Nanobody edits against a bacterial RimJ/RimL family protein N-acetyltransferase

A loop aspartate, with an arginine immediately beside it, is the most distinctive residue of this site on a bacterial protein N-acetyltransferase of the RimJ/RimL family. The surrounding loops, strands and helices also mix acidic and basic side chains.

Target sequence: MRIRNFVPSDAEYIIGWLSDEREFRLWCADRYDHFPIIADDIIERYFEDSKGGRFLPFTAEDENGSVIGHFILRYPSDDKAVLRLGFVILDKSARGKGFGCEMVGLAKKYASEVLNARKLTLGVFENNTSAYKCYLSAGFVPSGEYDSFQVFGENWKSIEMEVTF

Starting nanobody sequence: EVQLVESGGGLVQPGRSLTLSCAASGFTIRGADMGWYRQAPGKQRELVAAIGSLRIKYADSVKGRFTISRDNAKNSIYLQMNSLRPEDTALYYCARIEDFRYTDVADYWGQGTQVTVSS

Co-folded model of the target and the binder:
């Protein structure tokens, strides 16, 4: 697996991986207020958010150059030592094979070695058990902080996780 | 160009109500995190309320008295302020929040609207 910068044509792959509104909310939390979204919604958001160099979208490819995953790194504050991992998703055919943990490992390596971060943070819904286990095995630990969202008339708890370098 | 324009401030007596409005231009508030902040004389700017698509947050000092709302069609957010007290006297700012957890950092700020609560 290798990572590269996101390009607009990658948005259609991400849309194809998001066929279920529950999966969509697990992926984006409240970043989009509607479902479904289209590729242009992703392209326009990423173009706007990437201004100023504080939002960095990536695409993951397999050994054959096929697009299999996506994530972003962003600066959540003025502290350049802290980055946040978000919008983590895999092609459905790549799930459950360890590729998620591999991709998160590459995101950690990029954050620490290329961007010189001291800490990488993320939020994961507690009802997203597979992602939570993946982040644990990748070395993330719960920080003890939580966030709360109203999703489908339910209260979804997001667990804050972090890793230090 | 991004602009945030606050309105609805003024001088009111304690126990009265005000509604603040913030009109956004140069971006859509749909899918953005937005907030109301205030700065009293000699104090640091503090979060009053924040609103995302699926979450709302209030400072403890205003909980139960203030209500944040959004109207995506008008590209605006509002702050309904009830049971106003002298300690609510401040310059009130609208902001686009970059991260809901780091509320002292925002992408864009309005110019502010003054609220004065005095007998």
């Amino acid at each position: 697996m290798r990572i590269r910068n996101f390009v607009p044509s990658d948005a259609e792959y991400i849309i194809g991986w998001l066929s279920d509104e529950r999966e969509f909310r697990l992926w984006c939390a409240d970043r989009y207020d509607h479902f479904p979204i289209i590729a242009d919604d992703i392209i326009e958001r990423y173009f706007e958010d990437s201004k100023g160099g504080r939002f960095l979208p990536f695409t993951a490819e397999d050994e054959n150059g096929s697009v299999i995953g996506h994530f972003i790194l962003r600066y959540p504050s003025d502290d350049k030592a802290v980055l946040r991992l978000g919008f983590v998703i895999l092609d459905k055919s790549a799930r459950g094979k360890g590729f998620g943990c591999e991709m998160v490992g590459l995101a950690k390596k990029y954050a620490s070695e290329v961007l010189n971060a001291r800490k990488l943070t993320l939020g994961v819904f507690e009802n997203n058990t597979s992602a939570y286990k993946c982040y644990l095995s990748a070395g993330f630990v719960p920080s003890g902080e939580y966030d709360s969202f109203q999703v489908f008339g339910e209260n979804w708890k997001s667990i804050e996780m972090e890793v230090t370098f | 160009e991004v602009q945030l324009v606050e309105s609805g401030g003024g001088l009111v007596q304690p126990g009265r109500s005000l509604t603040l409005s913030c009109a956004a231009s140069g971006f859509t508030i749909r899918g953005a995190d937005m907030g109301w902040y205030r700065q009293a004389p000699g104090k640091q700017r503090e979060l009053v309320a924040a609103i995302g698509s699926l979450r709302i947050k209030y400072a403890d000092s205003v909980k139960g008295r203030f209500t944040i709302s959004r109207d995506n069609a008008k590209n605006s957010i509002y702050l309904q302020m009830n049971s106003l007290r002298p300690e609510d006297t401040a310059l009130y700012y609208c902001a686009r929040i970059e991260d809901f957890r780091y509320t002292d950092v925002a992408d864009y700020w309005g110019q502010g609207t003054q609220v004065t609560v005095s007998s």

Every structure and every judgment about binding here comes from computation, and none from experiment. Residues are numbered sequentially along each chain, not by an antibody scheme.

The aspartate is target D30, and in the starting model it meets S53, L54 and R55 of the binder's second complementarity-determining region (CDR2). CDR1 lies against the same target loop, while CDR3 reaches target R54, R74, P76, E145 and E160. Each candidate is made from, and compared with, the best design so far, called the incumbent.

(1) R30A in CDR1 and D99Q in CDR3 bring a large predicted loss, and the starting design remains the incumbent. Binder R30 forms a salt bridge with target D33 and rests against H34, while binder D99 pairs with target R74 beside P76. Both charges disappear, and the candidate cannot be placed reliably. Lost charge pairing is a plausible cause, but neither edit is isolated.

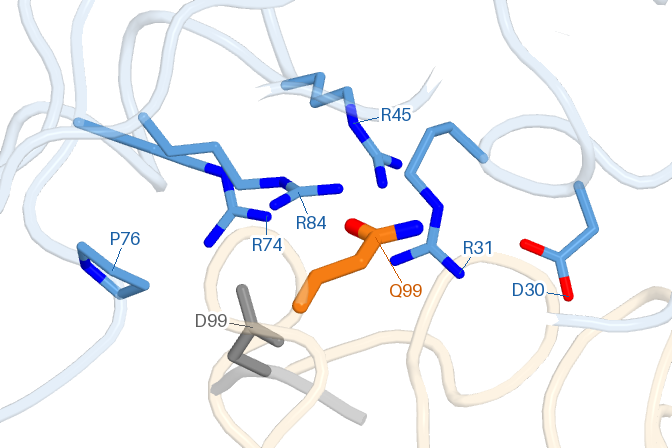
D99Q is overlaid on the incumbent's pose near target R31, R74 and P76, with the old side chain gray, the new one orange and target residues blue. Only one of the repeated predictions is pictured each time, with dashes for its possible hydrogen bonds; some don't hold up in repeat predictions, and the text doesn't count them.

(2) D33Q, S53P, D99E and V105R, spread across the CDRs, leave the ranking about level and are not kept. Binder Q33 gives up a salt bridge to target R31 but replaces repulsion from D30 with a hydrogen bond. Binder P53 loses the serine's hydrogen bonds to target D30. Binder E99 still pairs with target R74 and also reaches R31, while binder R105 pairs with target D78 close to the like charge of R54. These gains and costs may cancel.

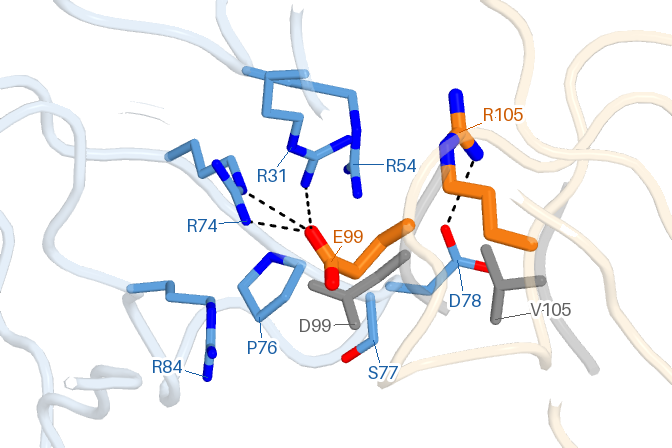
D99E and V105R are shown with target R31, R54, R74 and D78.

(3) With L54G and R55P in CDR2 and R101Y and Y102N in CDR3, the candidate ranks far worse and is discarded. In the incumbent, binder L54 lies against target R25 and D30, and binder Y102 against target P76 and S77. Binder R55 pairs with target D30 and D147, and binder R101 with target E145 and E160. No dependable complex emerges, perhaps because these acids lose their partners or because glycine and proline reshape CDR2.

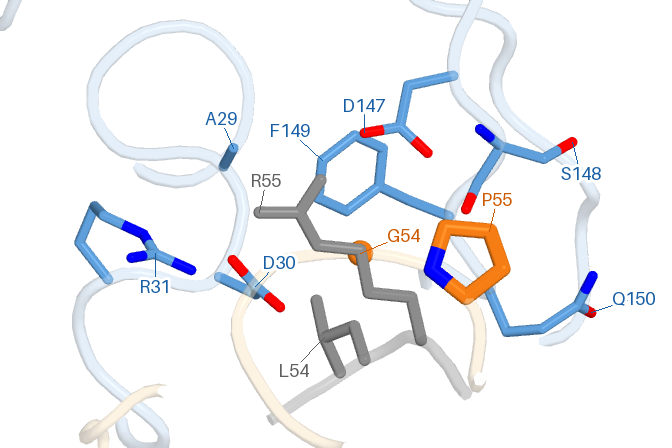
L54G and R55P are overlaid on the incumbent's pose beside target D30, D147, F149 and Q150.

(4) G52E, S53T and R55H in CDR2, with Y102D in CDR3, are predicted to destabilize the complex greatly, so the incumbent stands. Binder G52 only grazes target D30, and a glutamate here could crowd and repel that aspartate just as the salt bridge from binder R55 is removed. The aromatic ring against target P76 also goes. This reading rests on the old contacts, since the candidate's position is uncertain.

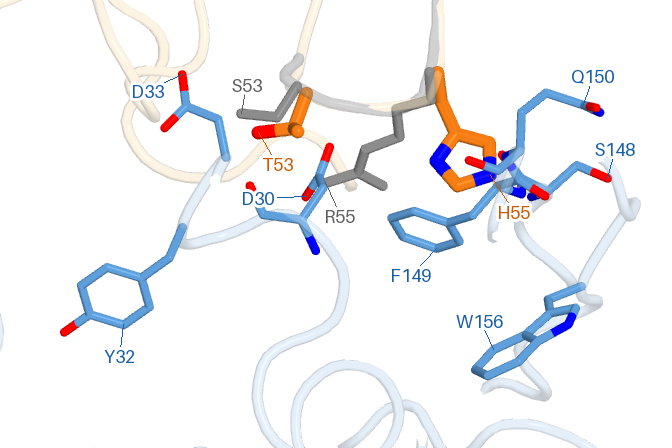
R55H and S53T are overlaid on the incumbent's pose near target D30, D33 and F149.

(5) S53N alone, in CDR2, gives a predicted gain and enters the incumbent. Like serine, the asparagine sits against target D30 and D33, hydrogen-bonding to D30 through its own backbone and to the backbone of D30 through its side chain. The gain belongs to this edit, but the unchanged contacts do not explain it.

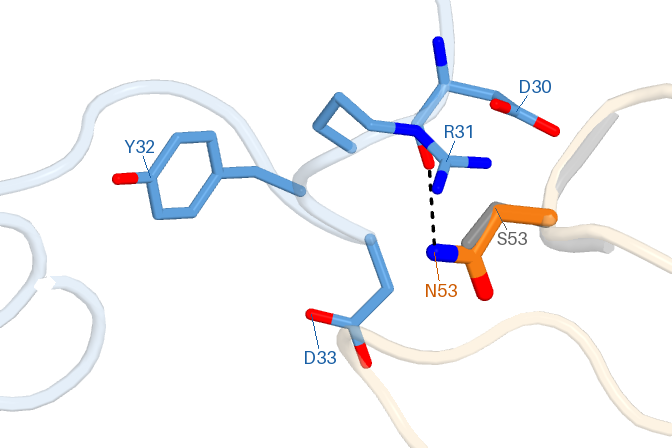
S53N is shown beside target D30, R31, Y32 and D33.

(6) The CDR3 edits E98L and Y102H are predicted to stabilize the complex, and both are carried forward. Binder L98 trades a salt bridge with target R54 for packing against R54 and P76, while binder H102 keeps the tyrosine's contact with target P76 and S77. Elsewhere, binder R96 pairs with target E48, and binder V105 settles against target S77 and D78. Leucine may suit the proline ring and the arginine's hydrocarbon stem, although the edits cannot be credited separately.

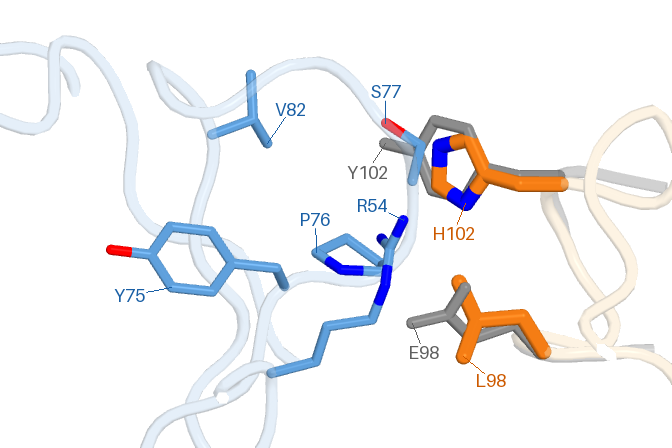
E98L and Y102H are shown with target R54, P76 and S77.

(7) L54R in CDR2, with D99L, F100L and R101I in CDR3, makes binding far less likely by the model, and none is retained. The edits remove the charges that pair with target R74, E145 and E160, and put an arginine where leucine touches target R25. Binder F100 has only a glancing contact with target D147 to lose. Poor charge matching may be responsible, but there is no trustworthy pose to inspect.

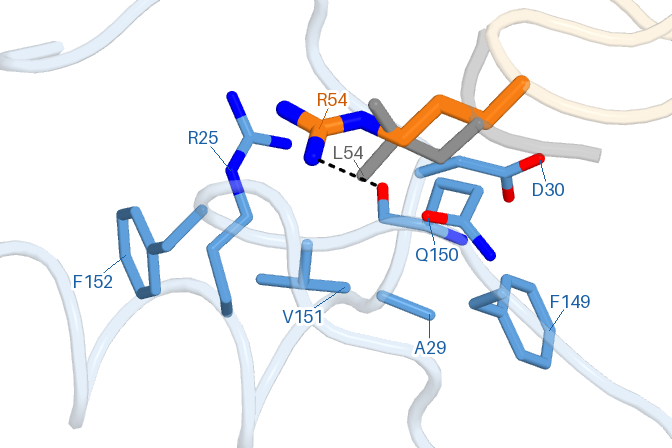
L54R is shown with target R25, D30, F149 and Q150.

(8) L54N in CDR2 and D99I in CDR3 yield a large predicted loss, leaving the incumbent in place. Asparagine offers less nonpolar surface than leucine to target R25 and F149, and isoleucine cannot form the salt bridge with target R74. Either change could explain why the model settles on no clear binding arrangement.

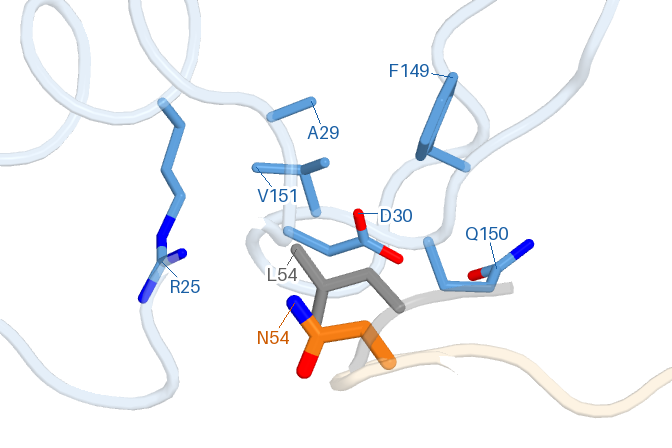
L54N is shown near target R25, A29, D30 and F149.

(9) A candidate with R55H in CDR2 and R101S in CDR3 is predicted to bind far worse and is set aside. Binder H55 touches target D147 and F149 but lacks the salt bridges to D30 and D147. Binder S101 rests on target R84, with the pairing to E145 and E160 gone. Binder K57 picks up target D147, while links to target D33, R45 and E48 lapse. The acidic patches appear to favor a long, positive side chain at one or both edited positions.

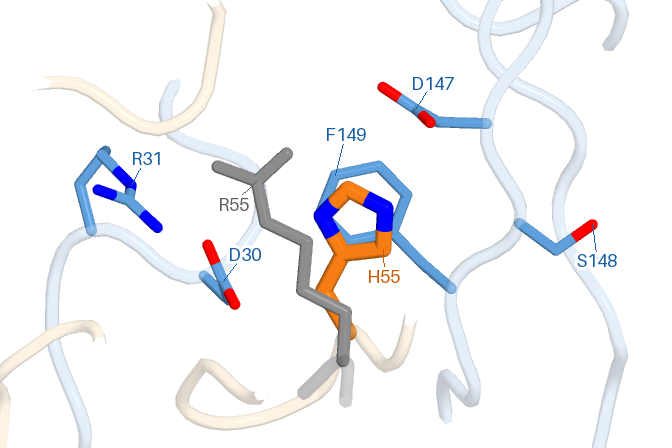
R55H is shown with target D30, D147 and F149.

(10) I29F, G31N and D33Y in CDR1, with D104E in CDR3, rank better, and this candidate becomes the incumbent. Binder Y33 gives up the salt bridge to target R31, but lies against R31 and D30 and hydrogen-bonds to D30, where the old aspartate faced a like charge. Binder N31 packs against target R45 in place of a backbone hydrogen bond. Binder T28 gains hydrogen bonds to target E48 and binder R30 pairs with target D41, although the CDR2 backbone loses its bonds to target D30. Binder positions 29 and 104 make no lasting contact before or after. Relief of repulsion is a reasonable explanation, but no edit is tested alone.

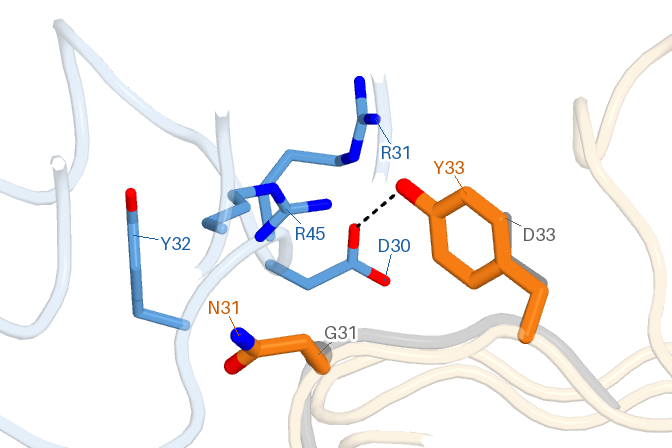
D33Y and G31N are shown with target D30, R31 and R45.

(11) T28K in CDR1 and H102L in CDR3 produce a predicted loss and are dropped. Binder K28 pairs with target E44 but forfeits the threonine's hydrogen bonds to E48. Binder L102 still touches target P76 but no longer S77. Contacts from other binder residues to target D41, R45 and R54 also vanish, suggesting that the new salt bridge does not offset a looser fit.

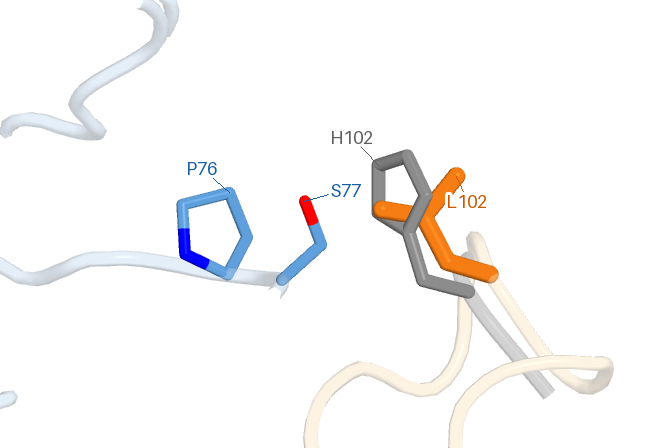
H102L is shown beside target P76 and S77.

(12) L54E in CDR2 and V105R in CDR3 are predicted to destabilize the complex strongly, and the incumbent is unchanged. Binder E54 keeps the backbone hydrogen bond with target Q150, but leaves R25 and brings an acid against D30. Binder R105 pairs with target D78 while approaching the like charge of target R54, which loses contact with binder L98. Because V105R also occurs in the level-ranking candidate 2, L54E is the likelier cause, though the backgrounds differ.

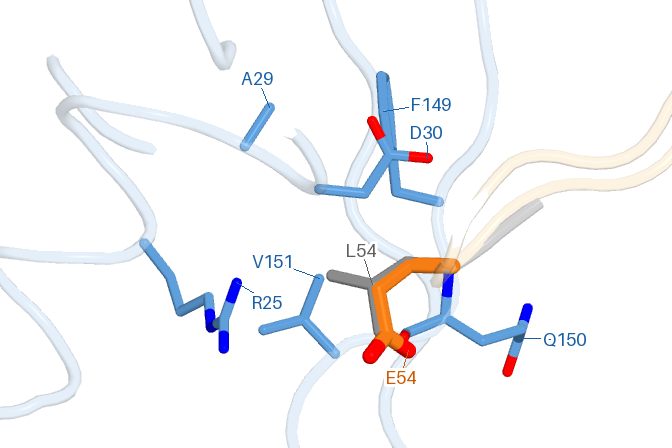
L54E is shown with target R25, D30, F149 and Q150.

(13) A32S in CDR1 and I56T in CDR2 make no appreciable difference to predicted binding and are not adopted. Neither position holds a steady contact with the target in either design. Backbone hydrogen bonds return from binder N31 to target R45 and from binder N53 and L54 to target D30, apparently with little net effect.

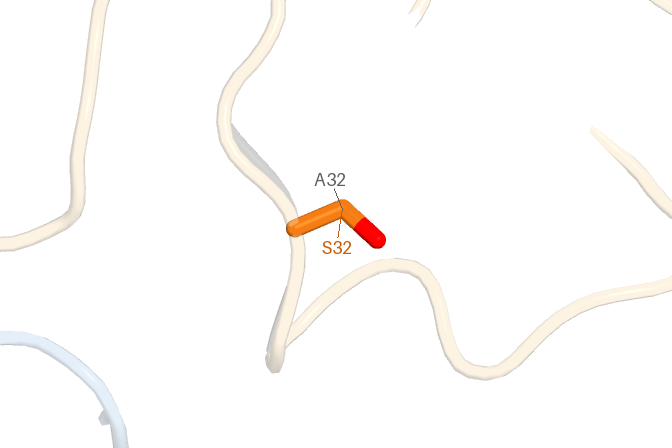
A32S is shown with no target residue near enough to draw.

(14) N31G in CDR1, G52S and N53P in CDR2, and H102R in CDR3 rank far worse together, and the incumbent stays. Binder G31 now only brushes target R45, and binder R102 scarcely reaches target P76 and S77. Binder S52 gains a hydrogen bond to target D30, but binder P53 loses the one to that residue's backbone. The side chains of binder T28 and R30 also release target E48 and D41. The loss may therefore reflect weakening at several places.

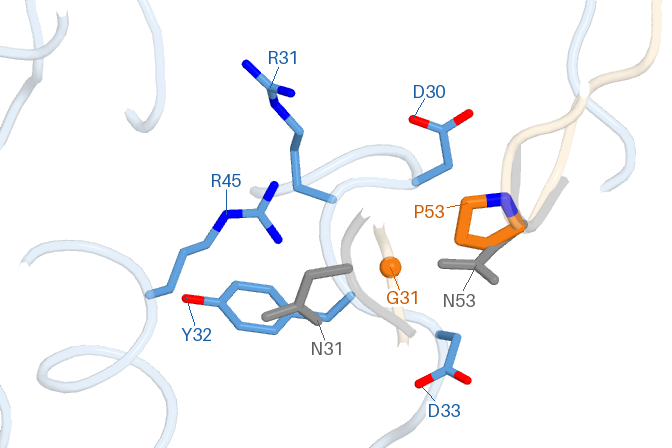
N53P and N31G are shown with target D30, D33 and R45.

(15) With F27Y in CDR1, N53V and L54F in CDR2, and V105I in CDR3, the candidate is less likely to bind, by the model, and is not kept. Binder F54 preserves the leucine's contacts and adds packing against target Q150, and binder I105 sits much as valine does. Binder V53 has no side-chain hydrogen bond to offer target D30. CDR1 also shifts, as Y27 and T28 let go of target E48 and N31 moves from target R45 to target R31, Y32 and D33. These lost contacts may outweigh the added packing.

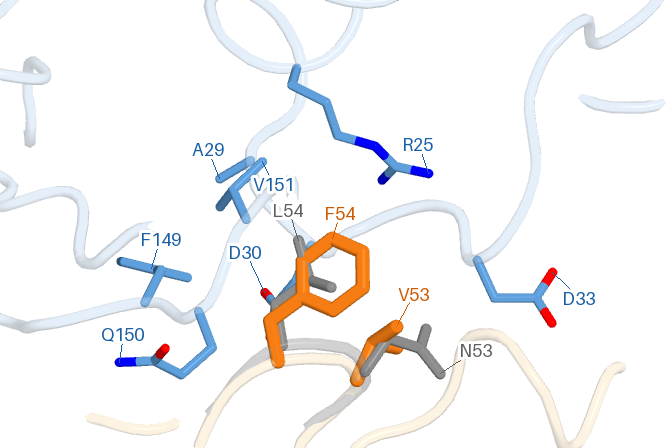
L54F and N53V are shown with target R25, D30, D33, F149 and Q150.

(16) Y33K in CDR1 and L54H in CDR2 give a candidate predicted to bind worse, which does not replace the incumbent. Binder K33 loses the hydrogen bond to target D30 and sits near the positive charges of target R31, R45 and R74. Binder H54 adds hydrogen bonding to target D30 and Q150 but no longer lies against R25 or F149. Repulsion and lost packing could each contribute.

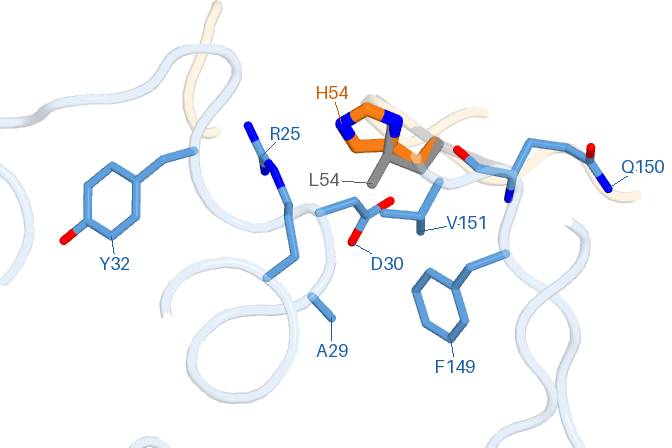
L54H is shown among target R25, D30, F149 and Q150.

The best design overall is candidate 10, which carries I29F, G31N, D33Y, S53N, E98L, Y102H and D104E. It ranks far better than the starting design, and its interface is predicted with confidence.

Final sequence: EVQLVESGGGLVQPGRSLTLSCAASGFTFRNAYMGWYRQAPGKQRELVAAIGNLRIKYADSVKGRFTISRDNAKNSIYLQMNSLRPEDTALYYCARILDFRHTEVADYWGQGTQVTVSS

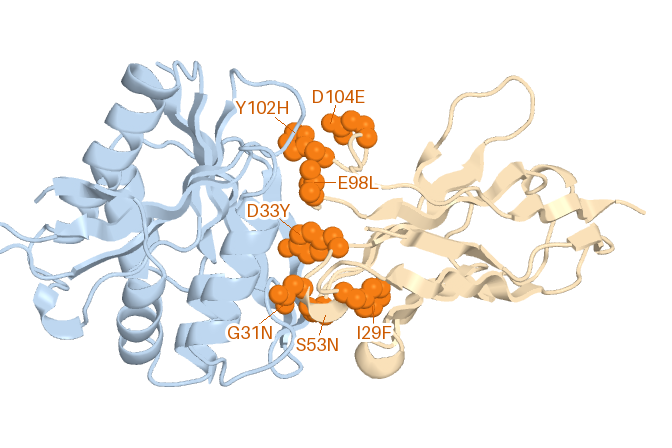
The whole final complex is shown with the target pale blue, the binder pale orange and the side chains that differ from the start as orange spheres.

The predictions favor a binder that surrounds target D30 with compatible partners. These are asparagine at binder position 53, the only gain isolated to a single edit, an uncharged hydrogen-bond donor such as tyrosine at 33, and arginine at 55, which also reaches target D147. Leucine at binder position 54 supplies packing against target R25 and F149, with a backbone hydrogen bond to Q150.

In CDR3, the predictions favor an acid at 99 facing target R74 and arginine at 101 facing target E145, D147 and E160. Leucine at 98 and histidine at 102, gained together, cover target R54, P76 and S77. The CDR1 contacts with target D41, R45 and E48 also appear worth preserving.

The model disfavors candidates that replace binder L54, enlarge binder G52, remove the charge at binder position 55, 99 or 101, or put lysine at 33 among the target's arginines. Each of these changes appears only alongside other edits, so the cautions are inferences from combinations.